Engineer: The target is a HicB family antitoxin from a Bacillota toxin-antitoxin system.

Target sequence: MKDNVLEYKGYYTLIRYDAHARKLRGVINGIDDYVDFSSDQVENIEQEFHQAVDDYLEFCKEVGKEPCKVYKGVFNVRIQPKLHRELVRISEMNGETLNAVVEKALQNYVQSC

Starting minibinder: KFFIIVYVKDNKTYELIIGYKKRGNNLRVLILNKELKSKDPNSEKIYALEMPSDFSPSAEDIFAAFKKKGILQ

A model of the two together, with the target as the first chain:
Amino acid sequence: MKDNVLEYKGYYTLIRYDAHARKLRGVINGIDDYVDFSSDQVENIEQEFHQAVDDYLEFCKEVGKEPCKVYKGVFNVRIQPKLHRELVRISEMNGETLNAVVEKALQNYVQSC
Amino acid sequence: KFFIIVYVKDNKTYELIIGYKKRGNNLRVLILNKELKSKDPNSEKIYALEMPSDFSPSAEDIFAAFKKKGILQ
């Protein structure tokens, strides 16, 4: 398994090598704000990521901006119309919201992995 | 503390709030770029860049560095 993904305080990054600068680099992924970090030492890159996240969060607090969150539990999907109809039918039969039915299905899938 | 820069692009007015964090041999420059008179809460964006520790913190130098990185126009 190639594992170049780091996670900290709900943020993640993919570490890459920048051959031009001869440094390891990353950005905080999955948010609209931009935060980067780097290190020329492999042993320091994870700490640099943590510092970048902490600096970002501190600045957000100082300026009164809500930090972007990677996972808010909201995302757009596109599914087959037939499946959409079946999910709605199930929600009506069970007296549950469509959202609740979908979340149960996703939870079951995640648990089977 | 912060520095504040106001600039105009494409007939819109923006405010940059600029701060920095010094971490050993690294300096992180953080900006909040906000479109003034916008009612869209997503009009605000933060950019946080790592800079050399000897980087001058003048507002003009910060603005130029962010433009060089393609972050600002």
């Amino acid at each position: 398994m190639k594992d170049n993904v780091l996670e900290y305080k709900g943020y993640y990054t993919l570490i890459r090598y920048d051959a031009h600068a001869r440094k390891l680099r990353g950005v905080i992924n999955g948010i609209d704000d931009y935060v980067d970090f780097s290190s020329d030492q492999v042993e320091n890159i994870e700490q640099e990521f943590h510092q970048a996240v902490d600096d970002y969060l501190e600045f957000c607090k100082e300026v009164g901006k809500e930090p972007c969150k990677v996972y808010k539990g909201v995302f757009n999907v596109r599914i087959q119309p037939k499946l959409h109809r079946e999910l709605v039918r199930i929600s009506e039969m069970n007296g549950e919201t469509l959202n609740a039915v979908v979340e149960k299905a996703l939870q079951n899938y995640v648990q089977s992995c | 503390k912060f520095f504040i820069i106001v600039y105009v692009k494409d007939n819109k007015t923006y405010e940059l709030i600029i701060g920095y964090k010094k971490r050993g041999n690294n300096l992180r420059v953080l900006i909040l770029n906000k479109e003034l008179k916008s009612k869209d809460p997503n009009s605000e964006k933060i950019y946080a860049l790592e800079m050399p520790s000897d980087f001058s913190p003048s507002a003009e130098d910060i603005f130029a560095a962010f433009k060089k990185k393609g972050i600002l126009q």

Analyst: Every structure and binding effect here is a computational prediction, not an experimental measurement.

Engineer: What do Lys45→Val and Leu49→Ile do in the binder's fourth strand?

Analyst: This mutant is expected to be a far weaker binder than the starting parent sequence. Lys45 only grazes target Asp32, Asp33 and Lys65, while Leu49 rests against target Tyr34. The mutant cannot be placed reliably, so its contacts offer no explanation.

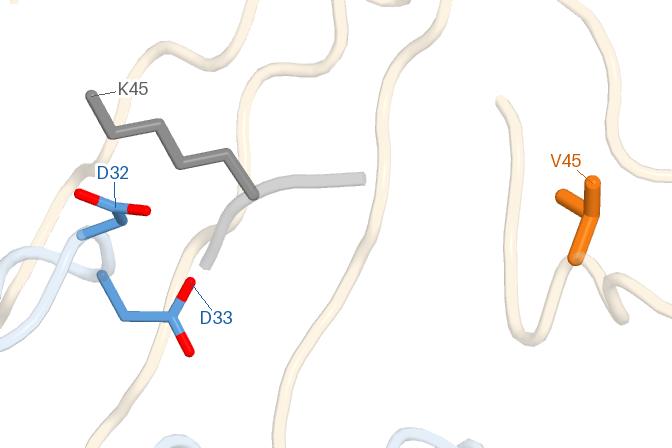
Lys45→Val is overlaid on the parent pose near target Asp32 and Asp33, with the old side chain gray, the new one orange and target residues blue. Dashes in these pictures mark polar contacts in a single prediction; the text goes by what most predictions agree on, which may be fewer bonds.

Engineer: How about Leu30→Ile and Leu32→Ala in the third strand?

Analyst: A weaker binder is expected. Ile30 keeps target Phe59 and adds Asp55. Leu32 touches target Phe59, Val63 and Lys65, but the small alanine reaches only Phe59. That lost coverage may matter, though either swap could be responsible.

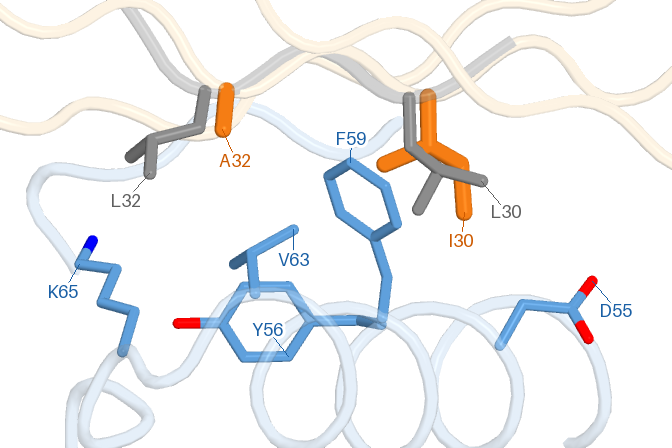
Leu30→Ile and Leu32→Ala are shown with target Asp55, Tyr56, Phe59, Val63 and Lys65.

Engineer: And Leu30→Phe with Ile46→Lys in the fourth strand?

Analyst: This is also expected to be a weaker binder. Phe30 spreads from target Phe59 onto Val35, Asp55 and Tyr56. However, Ile46 hydrogen-bonds through its backbone to target Asp33 and Tyr34 and nestles against Tyr56, Phe59 and Cys60, whereas Lys46 has no stable contact, and the pose shifts. A charge probably suits that hydrophobic patch poorly.

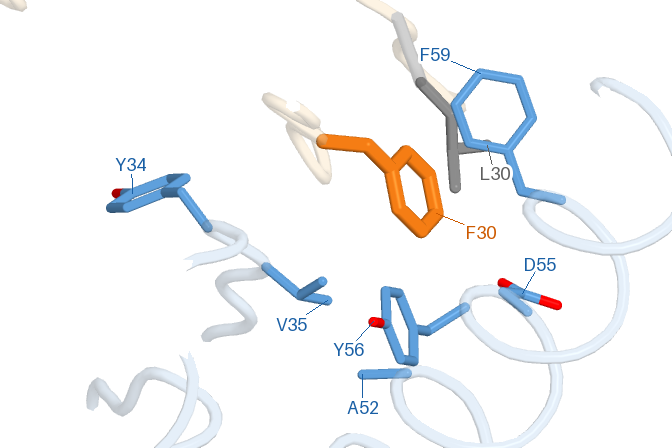
Leu30→Phe is shown with target Val35, Asp55, Tyr56 and Phe59.

Engineer: What about Arg23→Lys in the second strand, with Ile46→Tyr?

Analyst: The mutant is expected to be a much weaker binder. The lysine keeps a hydrogen bond to target Gln51 but loses the Asp55 salt bridge. Tyr46 finds no lasting contact, and the binder shifts again. Both replacements of Ile46 disengage, suggesting that the site prefers a compact aliphatic side chain.

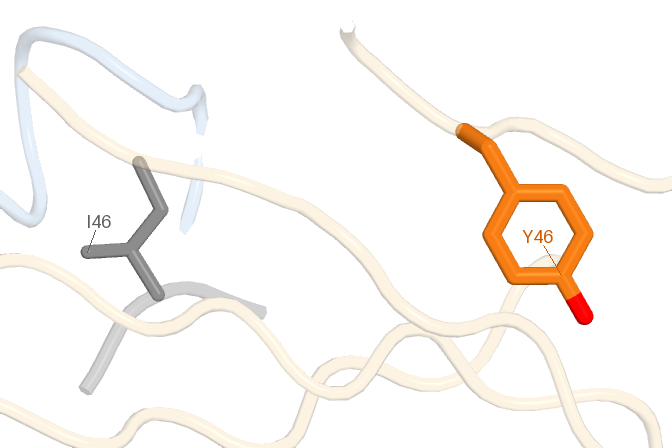
Ile46→Tyr is shown with the old binder overlaid on the new pose and no target residue near enough to draw.

Engineer: What happens with Leu32→Lys and, in the fourth strand, Glu50→Met?

Analyst: It is expected to be a stronger binder and becomes the parent sequence. Lys32 gives up target Phe59 and Lys65 but stays against Val63 and hydrogen-bonds to its backbone. Met50 loses glutamate's hydrogen bonds to target Asp36 and Ser38, merely brushing Asp36, but removes a negative charge near target Glu48. Less repulsion, the new bond or both may help.

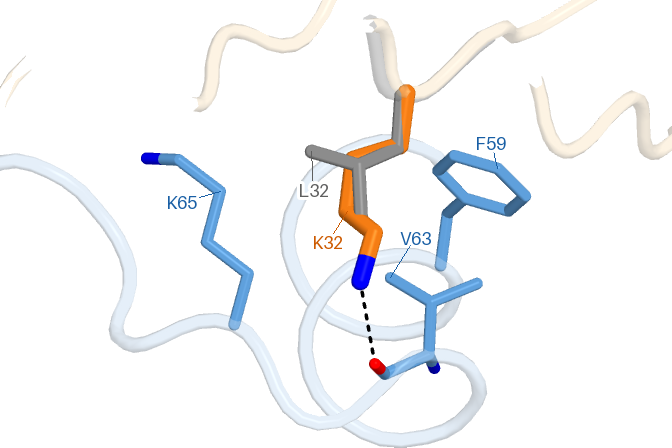
Leu32→Lys is shown with target Phe59, Val63 and Lys65.

Engineer: And Ile17→Ala with Ile31→Phe, in the second and third strands?

Analyst: A far weaker binder is expected. Both isoleucines lightly touch target Phe59, and Ile17 also grazes Val63. The mutant has no dependable pose. The swaps might disturb the binder's own packing, but the contacts don't establish that.

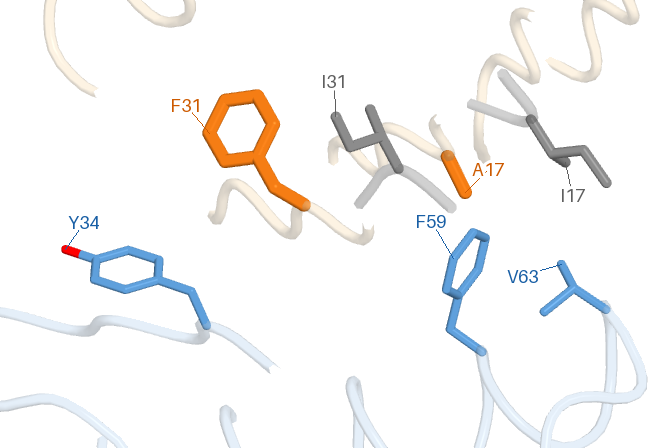
Ile17→Ala and Ile31→Phe are overlaid on the parent pose near target Tyr34, Phe59 and Val63.

Engineer: How about Ala48→Ile in the fourth strand and Lys69→Arg in the helix?

Analyst: This pair is expected to make a stronger binder, and both carry forward. Ile48 retains the backbone pairing with target Tyr34 and Asp36 and extends its packing from Val35 to Tyr56, plausibly filling space that alanine leaves empty. Arg69 keeps the salt bridge to target Asp36 and adds contact with Tyr34, despite lying near the target's positive Arg25.

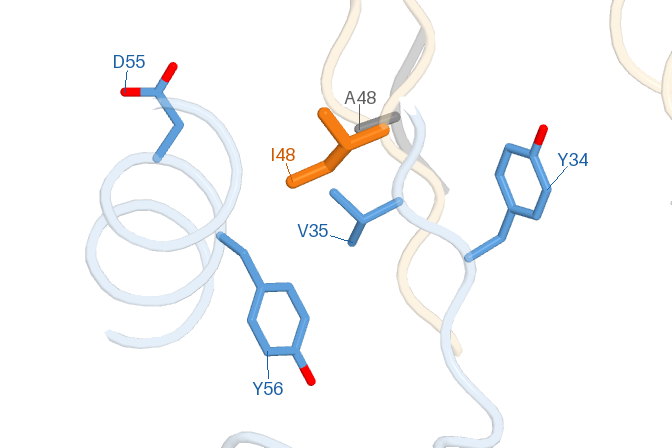
Ala48→Ile is shown with target Tyr34, Val35, Asp55 and Tyr56.

Engineer: What do Glu44→Arg, in the fourth strand, and Arg69→Gln do?

Analyst: The result is expected to be a weaker binder. Arg44 lies against target Lys65 as glutamate does, but now puts like charges together. Gln69 lets go of target Tyr34 and Asp36. Either change could contribute.

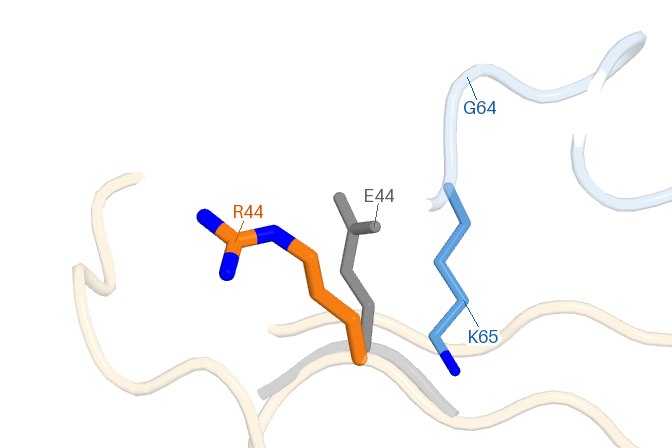
Glu44→Arg is shown with target Gly64 and Lys65.

Engineer: And Lys32→Asp with Arg69→Asp?

Analyst: Predicted binding is about the same, so the parent sequence stays. Asp32 touches target Phe59 and Val63, as Lys32 now does, but lacks the hydrogen bond. Asp69 loses target Tyr34 and Asp36. These interactions seem dispensable, which points tentatively to Arg44 as the previous mutant's problem.

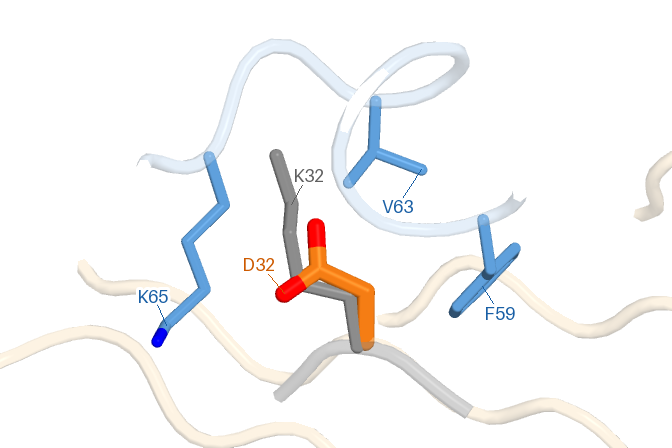
Lys32→Asp is shown with target Phe59, Val63 and Lys65.

Engineer: What about Lys21→Phe in the second strand, with Ile48→Met?

Analyst: That is expected to be a much weaker binder. Phe21 still touches target Asp55 but cannot form lysine's salt bridges to Asp55 and Glu58. Met48 keeps isoleucine's contacts and adds target Asp55, while binder Phe2 loses target Glu62 and Val63. Losing a positive charge beside this acidic helix is a plausible cause.

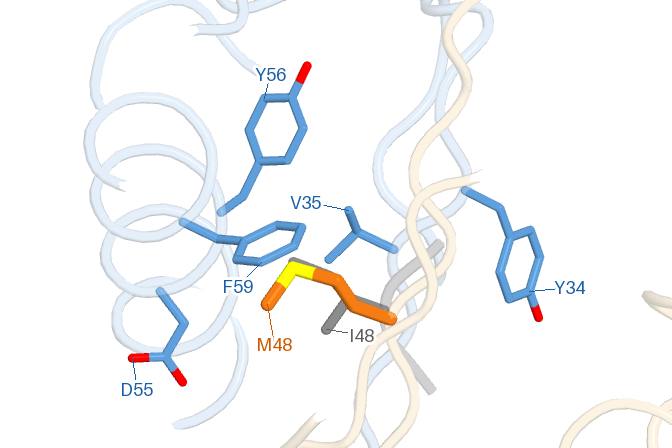
Ile48→Met is shown with target Tyr34, Val35, Asp55, Tyr56 and Phe59.

Engineer: How does Lys21→Gln fare with Leu49→Asp?

Analyst: Again, a far weaker binder is expected. Gln21 loses the same salt bridges and only skims target Asp55. Asp49 trades packing against target Tyr34 for a like charge near Asp36, and binder Tyr47 also leaves that ring. Both swaps probably worsen the charge match.

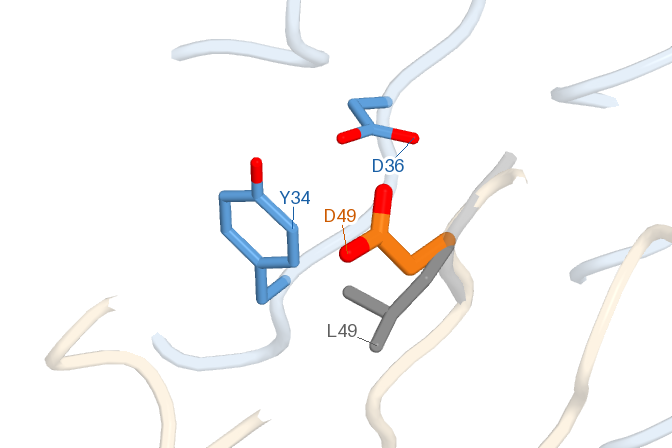
Leu49→Asp is shown with target Tyr34 and Asp36.

Engineer: And Asn26→Ser in the third strand, with Tyr47→His in the fourth?

Analyst: It is expected to be a comparable binder, and neither swap is kept. Ser26 preserves the hydrogen bond to target Lys23. His47 hardly reaches target Tyr34, so tyrosine's fuller contact there appears to add little.

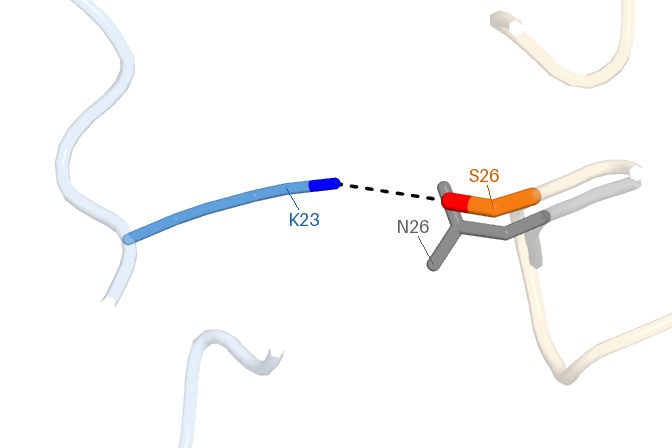
Asn26→Ser is shown with target Lys23.

Engineer: What about Asn26→Tyr with Ser56→Lys in a loop?

Analyst: This mutant is expected to be a stronger binder and becomes the parent sequence. Tyr26 leaves target Lys23 to lie against Glu48 and hydrogen-bond to it. Binder Arg23 switches its salt bridge from target Glu48 to Asp55, and binder Ile48 gains target Phe59. Neither Ser56 nor Lys56 holds a target contact, so tyrosine's longer reach is the likelier explanation, though it isn't isolated.

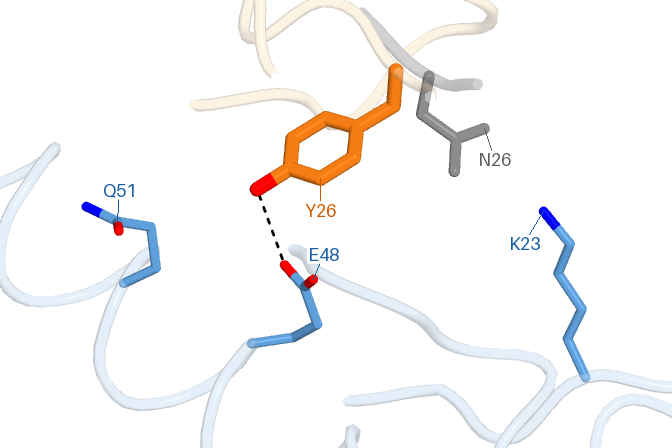
Asn26→Tyr is shown with target Lys23, Glu48 and Gln51.

Engineer: What do the loop swaps Ser58→Thr and Ile71→Leu do?

Analyst: Expected binding is essentially unchanged, and the parent sequence stays. Binder position 58 has no persistent contact either way, and Leu71 covers target Tyr34 as isoleucine does.

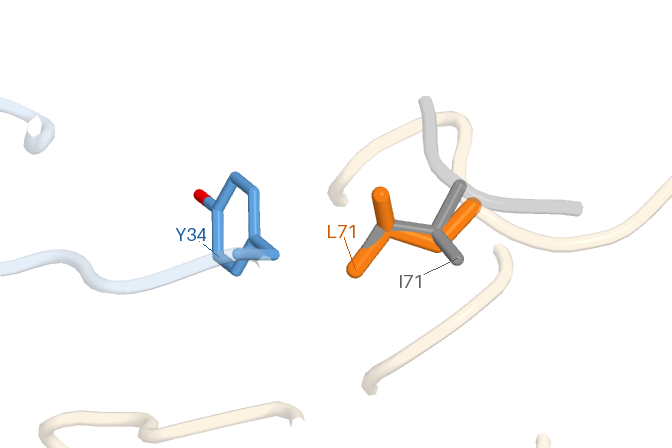
Ile71→Leu is shown with target Tyr34.

Engineer: How about Glu44→Phe and Tyr47→Phe?

Analyst: They are expected to give a weaker binder. Phe44 keeps target Lys65, bonds to it through its own backbone and adds Val63, while Phe47 stays on target Tyr34. However, binder Phe2 loses target Phe59 and Val63, and binder Arg28 loses its packing against Asp55. Those losses, or removing the negative charge near target Lys65, may outweigh the gains.

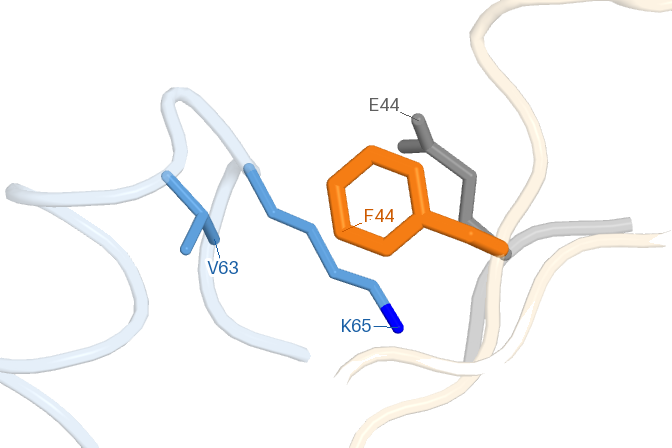
Glu44→Phe is shown with target Val63 and Lys65.

Engineer: And Ile71→Leu with Gln73→Asn at the binder's tail?

Analyst: An equally strong binder is expected, more or less, and neither swap is kept. Leu71 again preserves the contact with target Tyr34, and neither amide at position 73 engages the target consistently.

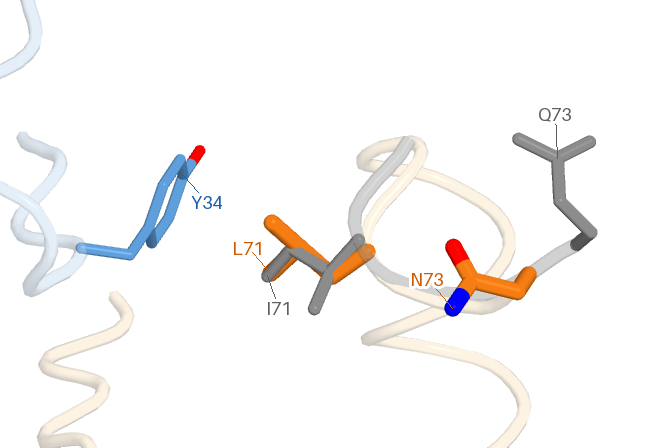
Ile71→Leu and Gln73→Asn are shown with target Tyr34.

Engineer: Which design comes out best overall?

Analyst: The one carrying Asn26→Tyr, Leu32→Lys, Ala48→Ile, Glu50→Met, Ser56→Lys and Lys69→Arg. It is expected to be a far stronger binder than the start, and its interface is confidently modelled.

Final sequence: KFFIIVYVKDNKTYELIIGYKKRGNYLRVLIKNKELKSKDPNSEKIYILMMPSDFKPSAEDIFAAFKKRGILQ

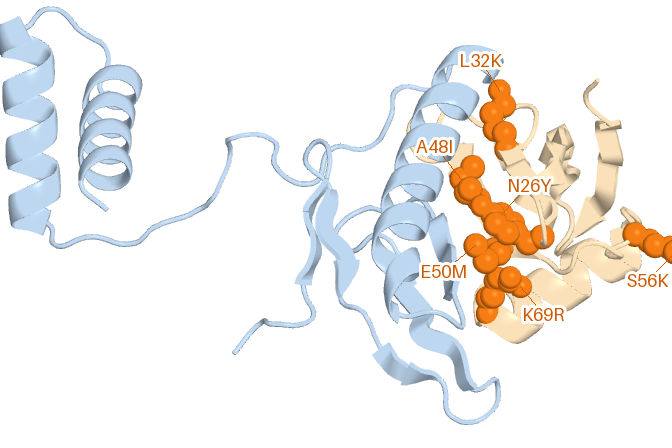
The final complex shows the target in pale blue and the binder in pale orange, with side chains that differ from the start as orange spheres.

Engineer: So what does this target want from a binder?

Analyst: The predictions favor a strand that pairs with the backbone of target Tyr34 and Asp36, with binder Ile46 and Ile48 filling the hydrophobic patch around target Val35, Tyr56 and Phe59. Beside them, binder Leu30 covers target Phe59, Leu49 covers target Tyr34, and position 32 seems to need enough length to reach target Val63.

Along the target's acidic helix, they favor positive binder residues at 21, 23 and 28, facing Asp55 and Glu58. They also favor binder Tyr26 and an uncharged Met50 near target Glu48, and binder Glu44 beside target Lys65. Binder positions 47, 69 and 71 tolerate some change.

They argue against lysine or tyrosine at 46, a neutral residue at 21, acids at 49 or 50, and changing Ile17 and Ile31 together. Because the swaps come in pairs, each single-position preference remains an inference.